Client: What surface does this nanobody cover on its target, oxidized purine nucleoside triphosphate hydrolase?

The target sequence is: MSAPVTLCFLLRDGSAGEEVLLGLKKTGFGAGKVVGIGGHVEPGESTVAAICREVAEETSLVVGAMDLIPAGTVAFEFPAKPEWDMFTTVYLCRDFDGEAVESDEITPQWHPVAKLPHAQMWADASHWLPAFLSGERGHWRVVLNDDNETVASSNHTPPRGAVPAENTGS

The starting nanobody sequence is: QVQLQESGGGLVQAGGSLRLSCTTSGFSSSNALLSWFRQAPGEEREFVGRIITKNGSTRYADSVKGRFTISRDNAKNTFYLQMNSLKTEDTAVYYCAAEDLRTAEVYWGQGTQVTVSS

Predicted complex (target, then binder):
Amino acid sequence: MSAPVTLCFLLRDGSAGEEVLLGLKKTGFGAGKVVGIGGHVEPGESTVAAICREVAEETSLVVGAMDLIPAGTVAFEFPAKPEWDMFTTVYLCRDFDGEAVESDEITPQWHPVAKLPHAQMWADASHWLPAFLSGERGHWRVVLNDDNETVASSNHTPPRGAVPAENTGS
Amino acid sequence: QVQLQESGGGLVQAGGSLRLSCTTSGFSSSNALLSWFRQAPGEEREFVGRIITKNGSTRYADSVKGRFTISRDNAKNTFYLQMNSLKTEDTAVYYCAAEDLRTAEVYWGQGTQVTVSS
């Protein structure tokens, strides 16, 4: 059963180009890795409510539901350990309030989009994160090798077949 | 059943002032975002400003910063947009919105027209 997860990549203009907010994980699974801001969706919680809560808890920043840009999803499959399967909803956000503050869980860090810290991140991130940040949308499916760390395969399904109804007549 | 109702729109000369009100009912503002948006004909809805109720912090779009101010009156369940030094490009339908930060539910008013004539 895939666990529902959310991530939000906050964006700002920096002096050397666009920057994304990531977090150095301080405790728990993945401590020492640089990760996206987010976490598990609680029972009865929408993905939007979950990510707004997680951003506030981890960074003290405030994002509103109306500020979130849906980017897509990433399904992580672990054939060697299927109980680790995750279904992640990904948001971007350019409009947020406050200043990032270190929490017990993470140290927030702004990184240049052009120079993501992949050596400090989970290996799968290089397969989908740059694409979302460059404007690609849709669904990624990532299948891990038996080591549960390196990527066996990844594929991208762009958003198709769902055309929003337009209020322009026939 | 949450309801938001804007009032205070109308016609005003450039350089003038106008205050919009948004009265809420059925909404707890203890942990909320209270926002103003606007939409000119043929344009997308544009963020104007907001207030975080928990700490009173405000943020404004660059196009209105220094001219517009958001305030609130909790006793009346009302928040305001004070618009000073109005320009013709401020002409739009203005909408209030309230978001419950616990649930991420967003509620909208019906809009009030502001027209700034030269």
């Amino acid at each position: 059963m895939s666990a529902p997860v959310t991530l939000c990549f906050l964006l700002r203009d920096g002096s050397a180009g666009e920057e994304v907010l990531l977090g150095l994980k301080k405790t728990g699974f993945g401590a020492g890795k640089v990760v996206g801001i987010g976490g598990h969706v609680e029972p009865g919680e929408s993905t939007v409510a979950a990510i707004c809560r997680e951003v506030a808890e981890e960074t003290s920043l405030v994002v509103g539901a109306m500020d979130l840009i849906p980017a897509g999803t990433v399904a992580f499959e672990f054939p060697a350990k299927p109980e680790w399967d995750m279904f992640t909803t990904v948001y971007l956000c350019r409009d947020f309030d406050g200043e990032a503050v270190e929490s017990d869980e993470i140290t927030p860090q702004w990184h240049p989009v052009a120079k993501l810290p992949h050596a400090q991140m989970w290996a799968d991130a290089s397969h989908w994160l740059p694409a979302f940040l460059s404007g690609e949308r849709g669904h990624w499916r990532v299948v891990l090798n038996d080591d549960n760390e390196t990527v066996a395969s990844s594929n991208h399904t762009p958003p198709r077949g769902a055309v929003p109804a337009e209020n322009t007549g026939s | 059943q949450v309801q938001l109702q804007e009032s205070g729109g109308g016609l005003v000369q450039a350089g003038g002032s106008l205050r919009l009100s948004c009265t809420t009912s059925g909404f707890s503002s203890s942990n909320a975002l209270l926002s103003w948006f606007r939409q000119a004909p043929g344009e997308e809805r544009e963020f104007v400003g907001r207030i975080i109720t928990k700490n009173g912090s405000t943020r404004y779009a660059d196009s209105v910063k220094g001219r517009f101010t958001i305030s609130r009156d909790n006793a009346k369940n009302t928040f305001y947009l004070q618009m000073n030094s109005l320009k013709t490009e401020d002409t739009a339908v203005y909408y209030c919105a309230a978001e419950d930060l616990r649930t991420a539910e967003v509620y909208w008013g019906q809009g009030t027209q502001v027209t700034v004539s030269s």

Consultant: It covers a patch of helices and loops where the target's nonpolar V48, A49, V62, A65 and M66 lie alongside its acidic D67, D95 and D97. Numbering runs sequentially along each chain, without an antibody scheme. Every structure here, and every gain, loss or lack of change, is computed rather than measured.

Client: What happens with V106K, in the nanobody's CDR3?

Consultant: That candidate is expected to be a far weaker binder than the start, which stays in place. Valine rests against target M66, whereas the lysine version has no reliably predicted binding arrangement. A charged side chain is probably a poor partner for that nonpolar methionine.

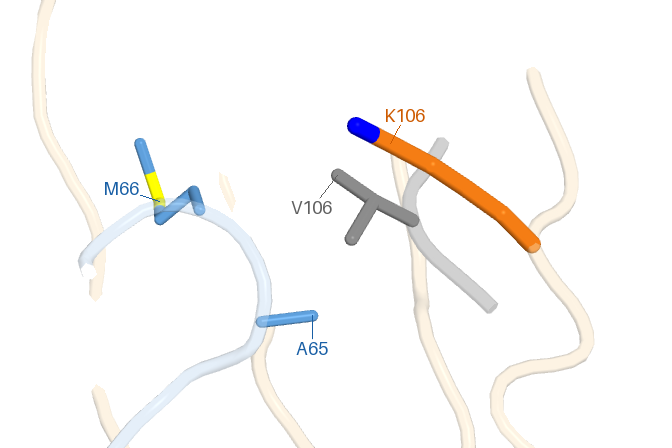
V106K is shown near target A65 and M66, with the old side chain gray, the new one orange and target residues blue. The close-ups each come from a single predicted structure, whose polar contacts are dashed; the text goes by what most predictions agree on, which may be fewer bonds.

Client: And A104F, in the same loop?

Consultant: A much weaker binder is expected, so alanine stays. Its methyl group sits against target V48 and A49, and with phenylalanine the nanobody cannot be placed with confidence. The likely reason is that the ring needs more room than this helical surface allows.

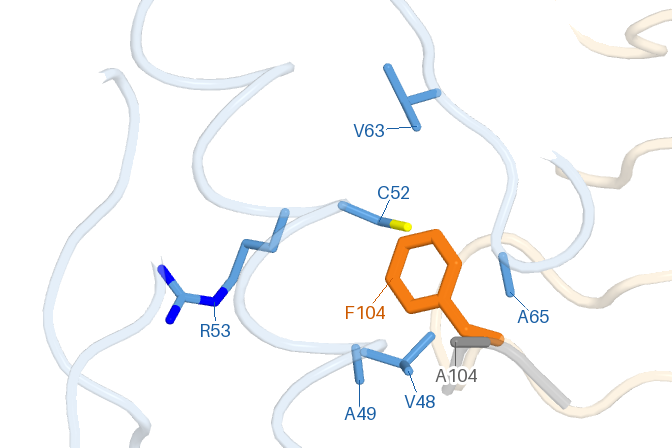
A104F is shown with target V48, A49, C52, R53, V63 and A65.

Client: How does I52V in CDR2 fare?

Consultant: It is expected to be a stronger binder, and becomes the best design so far. Both isoleucine and valine lie against target V62 and D97, so the contacts don't explain the gain. Valine keeps the branched, nonpolar shape with one carbon fewer, and may simply fit more comfortably.

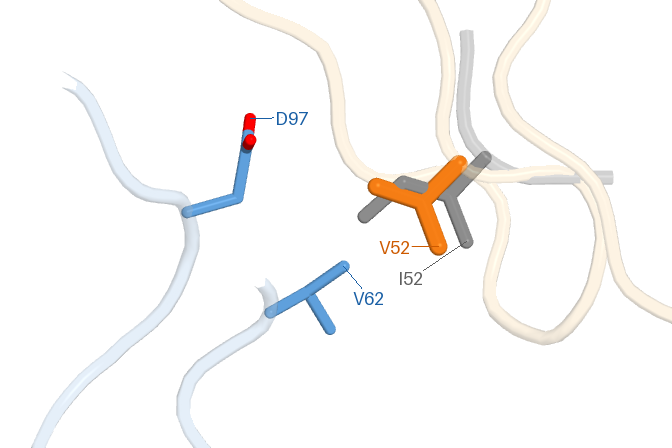
I52V is shown beside target V62 and D97.

Client: With V52 carried forward, what does R50Y in CDR2 do?

Consultant: This candidate is expected to be a far weaker binder than the best design so far, and is dropped. Arginine forms salt bridges with target D67 and D97, while tyrosine yields no dependable model of the complex. A neutral ring presumably cannot stand in for a positive charge among those carboxylates.

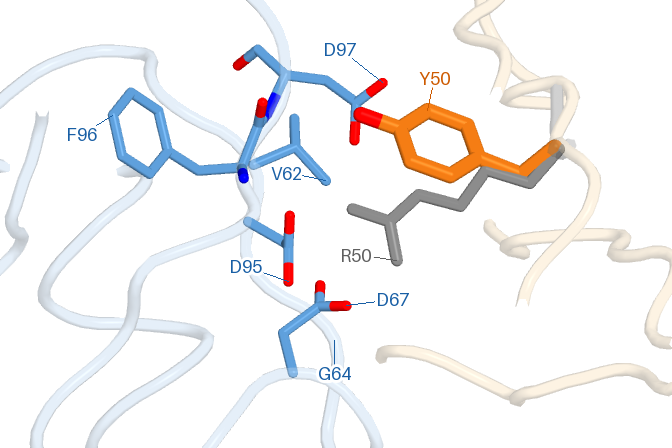
R50Y is laid onto the earlier design's pose, near target D67, D95 and D97.

Client: What about R50K at that position?

Consultant: Here too, expect a far weaker binder, so R50 remains. Lysine keeps the charge, yet no convincing arrangement replaces the one in which arginine bridges target D67 and D97. That suggests charge alone is insufficient, and that arginine's reach and broad, hydrogen-bonding guanidinium group matter.

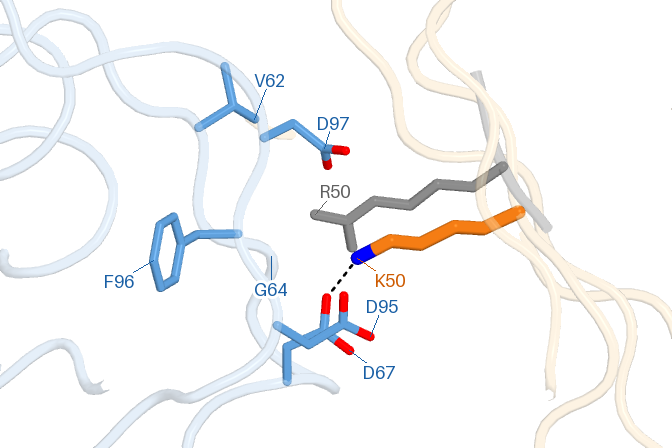
R50K is shown with target residues including D67, D95 and D97.

Client: Back in CDR3, what comes of E99I?

Consultant: It is expected to be a much weaker binder and is set aside. Glutamate lies along target G64 and A65 and hydrogen bonds to the A65 backbone. Isoleucine's side chain cannot make that bond, which may be why the nanobody's placement becomes uncertain.

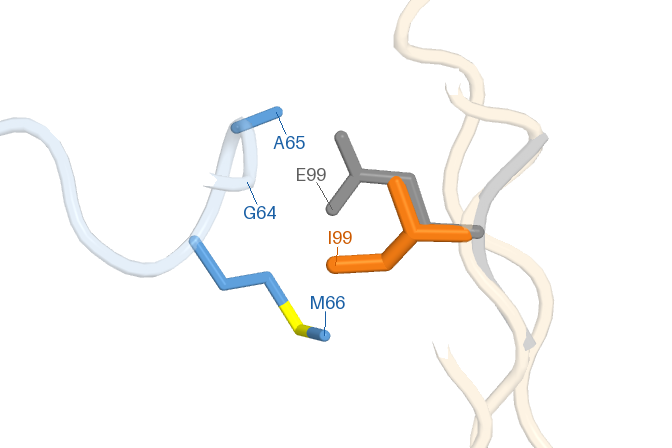
E99I is overlaid on the earlier design's pose, beside target G64, A65 and M66.

Client: And if the replacement is E99D?

Consultant: The expectation is a weaker binder, so E99 stays. Aspartate keeps the contacts with target G64 and A65, and also touches M66 and bonds to its backbone. Elsewhere, however, nanobody R59 loses its salt bridge to target D67, and nanobody W108 comes off M66, although nanobody L33 gains contact with target V62. The shorter side chain may shift the whole nanobody as it reaches for the backbone, costing more than it gains locally.

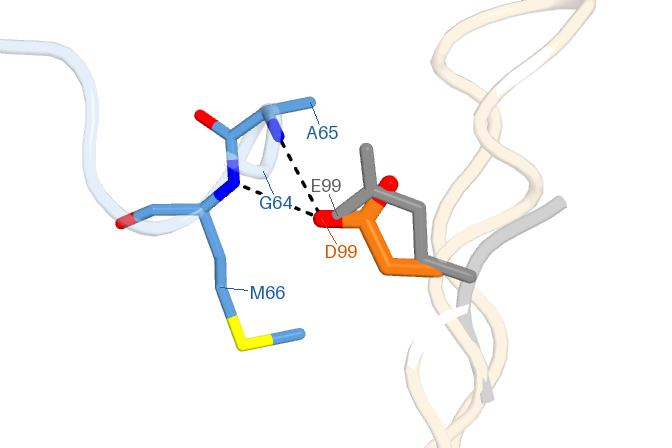
E99D is shown with target G64, A65 and M66.

Client: What is the outcome for S57R in CDR2?

Consultant: That candidate is expected to be a weaker binder, and serine is retained. Serine only grazes target D97, and arginine merely brushes D97 and G98 without forming a salt bridge. These contacts don't explain the loss, but they show that a nearby acid does not guarantee a charge pair.

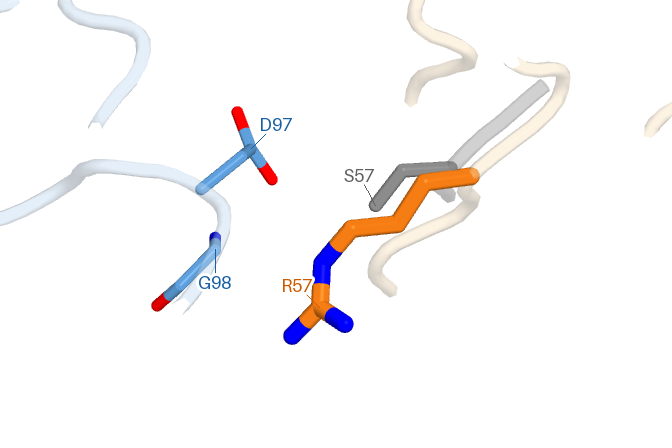
S57R is shown near target D97 and G98.

Client: How about S35R, in CDR1?

Consultant: A far stronger binder is expected, making this the best design so far. Serine has no lasting contact with the target, whereas arginine lies against M66 and forms a salt bridge with D67. Its hydrocarbon stem and charged tip appear well matched to a methionine beside an aspartate.

CDR2 also changes partners. Nanobody R50 trades target D67 for D95, nanobody R59 loses its bridges to D67 and D97, and nanobody N55 and S57 gain hydrogen bonds to D97. The benefit may come partly from this rearrangement.

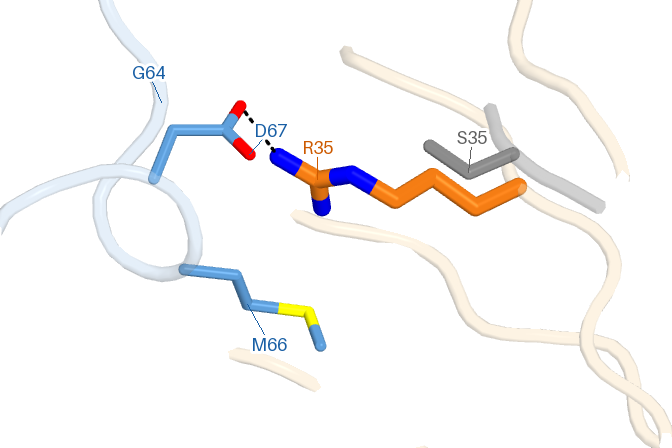
S35R is shown with target G64, M66 and D67.

Client: On top of R35 and V52, what does N55R in CDR2 give?

Consultant: It is expected to be a stronger binder, and is carried forward. Asparagine hydrogen bonds to target D97. Arginine forms a salt bridge there and bonds to the backbones of target S60 and D97, while nanobody V52 picks up contact with target V62. The longer side chain seems to tie CDR2 to both target loops.

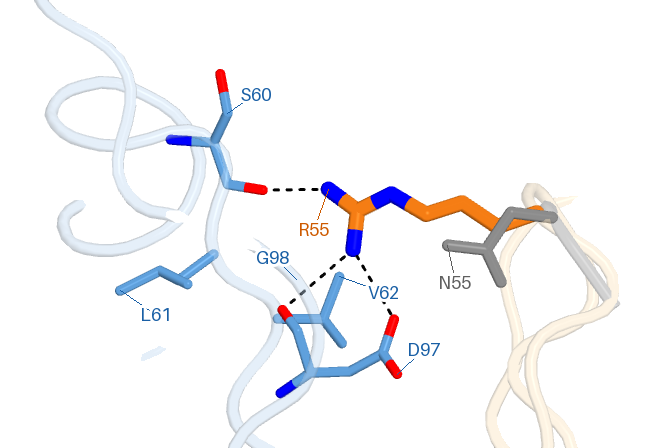
N55R is shown with target S60, L61, V62, D97 and G98.

Client: What if R35S now puts serine back in CDR1?

Consultant: The result is expected to be a far weaker binder, so R35 is kept. Serine gives up the contacts with target M66 and D67, and nanobody R50 returns to D67 while losing its bridge to D97. This isolates R35 as important to the prediction even with R55 present.

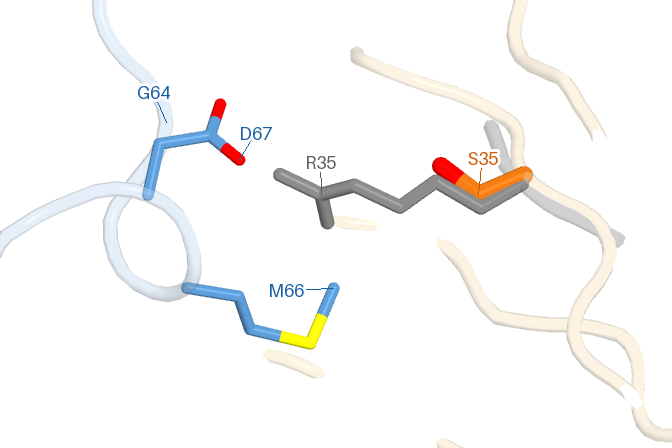
R35S is shown beside target G64, M66 and D67.

Client: Where does V52A in CDR2 land?

Consultant: Expect a weaker binder than the best design so far, which keeps valine. Alanine still touches target D97 but no longer reaches V62, and nanobody R55 loses its backbone bonds to target S60 and D97. Taken with the isoleucine result, this points to a preferred size, with valine filling the space and perhaps supporting its neighbor.

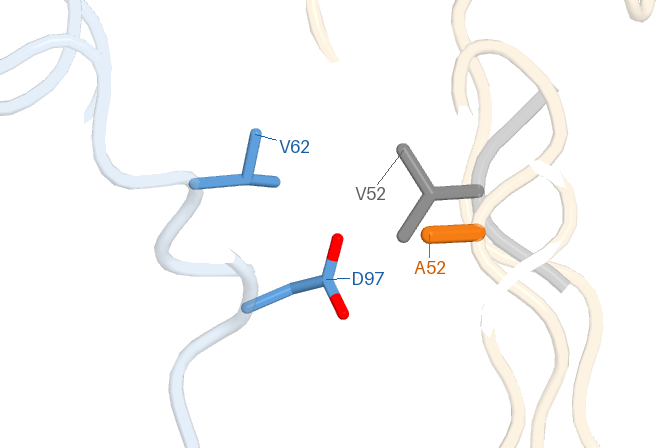
V52A is shown with target V62 and D97.

Client: What does R102Y do in CDR3?

Consultant: It is expected to be about as strong a binder, and the best design so far keeps R102. Neither side chain engages the target consistently, which probably explains why such a large chemical change matters so little.

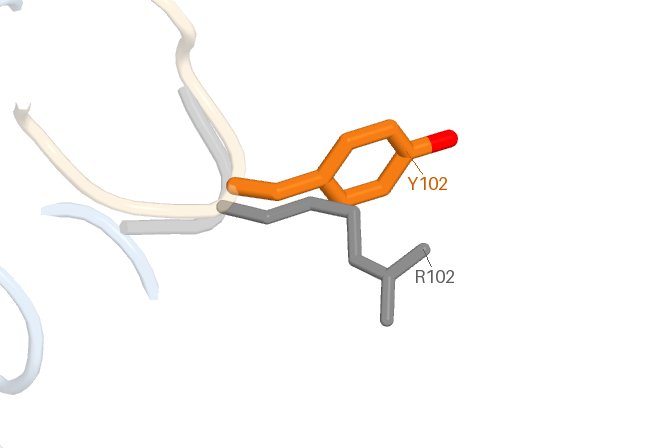
R102Y is shown with no target residue close enough to be drawn.

Client: And R50H, in CDR2?

Consultant: This candidate is expected to be a weaker binder and is not adopted. Arginine now forms salt bridges with target D95 and D97. Histidine still touches D97 and hydrogen bonds to it, but makes neither bridge, plausibly because it is shorter and mostly neutral. The drop is milder than for lysine or tyrosine, but those candidates lack R35 and R55, so histidine is not necessarily the better substitute.

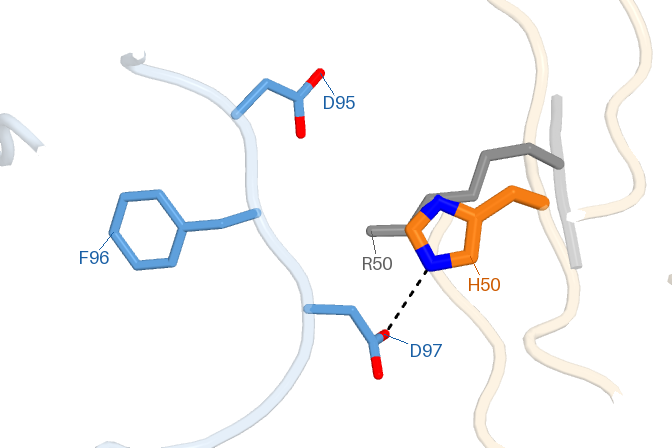
R50H is shown with target D95, F96 and D97.

Client: How does E99L in CDR3 turn out?

Consultant: A far weaker binder is expected, and glutamate stays. Leucine gives no trustworthy arrangement on the target. Like isoleucine, it cannot supply glutamate's hydrogen bond to the target's A65 backbone, so this spot seems to need an acceptor even though the nearby side chains are nonpolar.

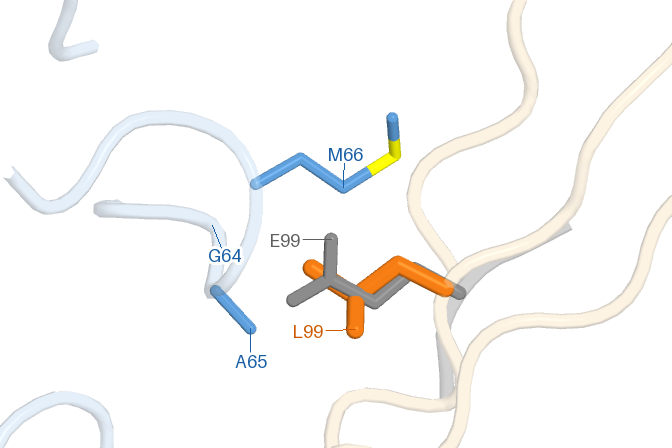
E99L is laid onto the earlier design's pose, near target G64, A65 and M66.

Client: Which design is best overall?

Consultant: The one combining S35R, I52V and N55R. It is expected to be a far stronger binder than the start, and its interface is confidently predicted.

Its sequence is: QVQLQESGGGLVQAGGSLRLSCTTSGFSSSNALLRWFRQAPGEEREFVGRIVTKRGSTRYADSVKGRFTISRDNAKNTFYLQMNSLKTEDTAVYYCAAEDLRTAEVYWGQGTQVTVSS

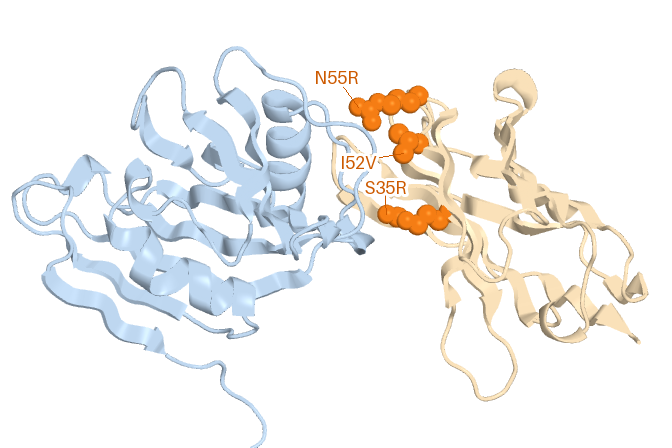
The whole complex shows the target in pale blue and the nanobody in pale orange, with the S35R, I52V and N55R side chains as orange spheres.

Client: So what does this target want from a binder?

Consultant: The predictions favor arginines placed to reach its aspartates: nanobody R35 for target D67, R50 for D95 and D97, and R55 for D97 and the nearby backbone. Nanobody S57 and R59 add polar contacts on that acidic patch. Target M66 is covered by nanobody V106, the stem of R35, and framework F37 and W108, though no candidate varies those aromatics. Elsewhere on the nanobody, the predictions favor valine at 52 against target V62, a small alanine at 104 against V48 and A49, and glutamate at 99 for the A65 backbone.

They disfavor lysine at 106, a bulky ring at 104, nonpolar or shorter side chains at 99, and going larger or smaller than valine at 52. They also argue against giving up arginine at 35 or 50, or adding it at 57, where it finds no charge partner.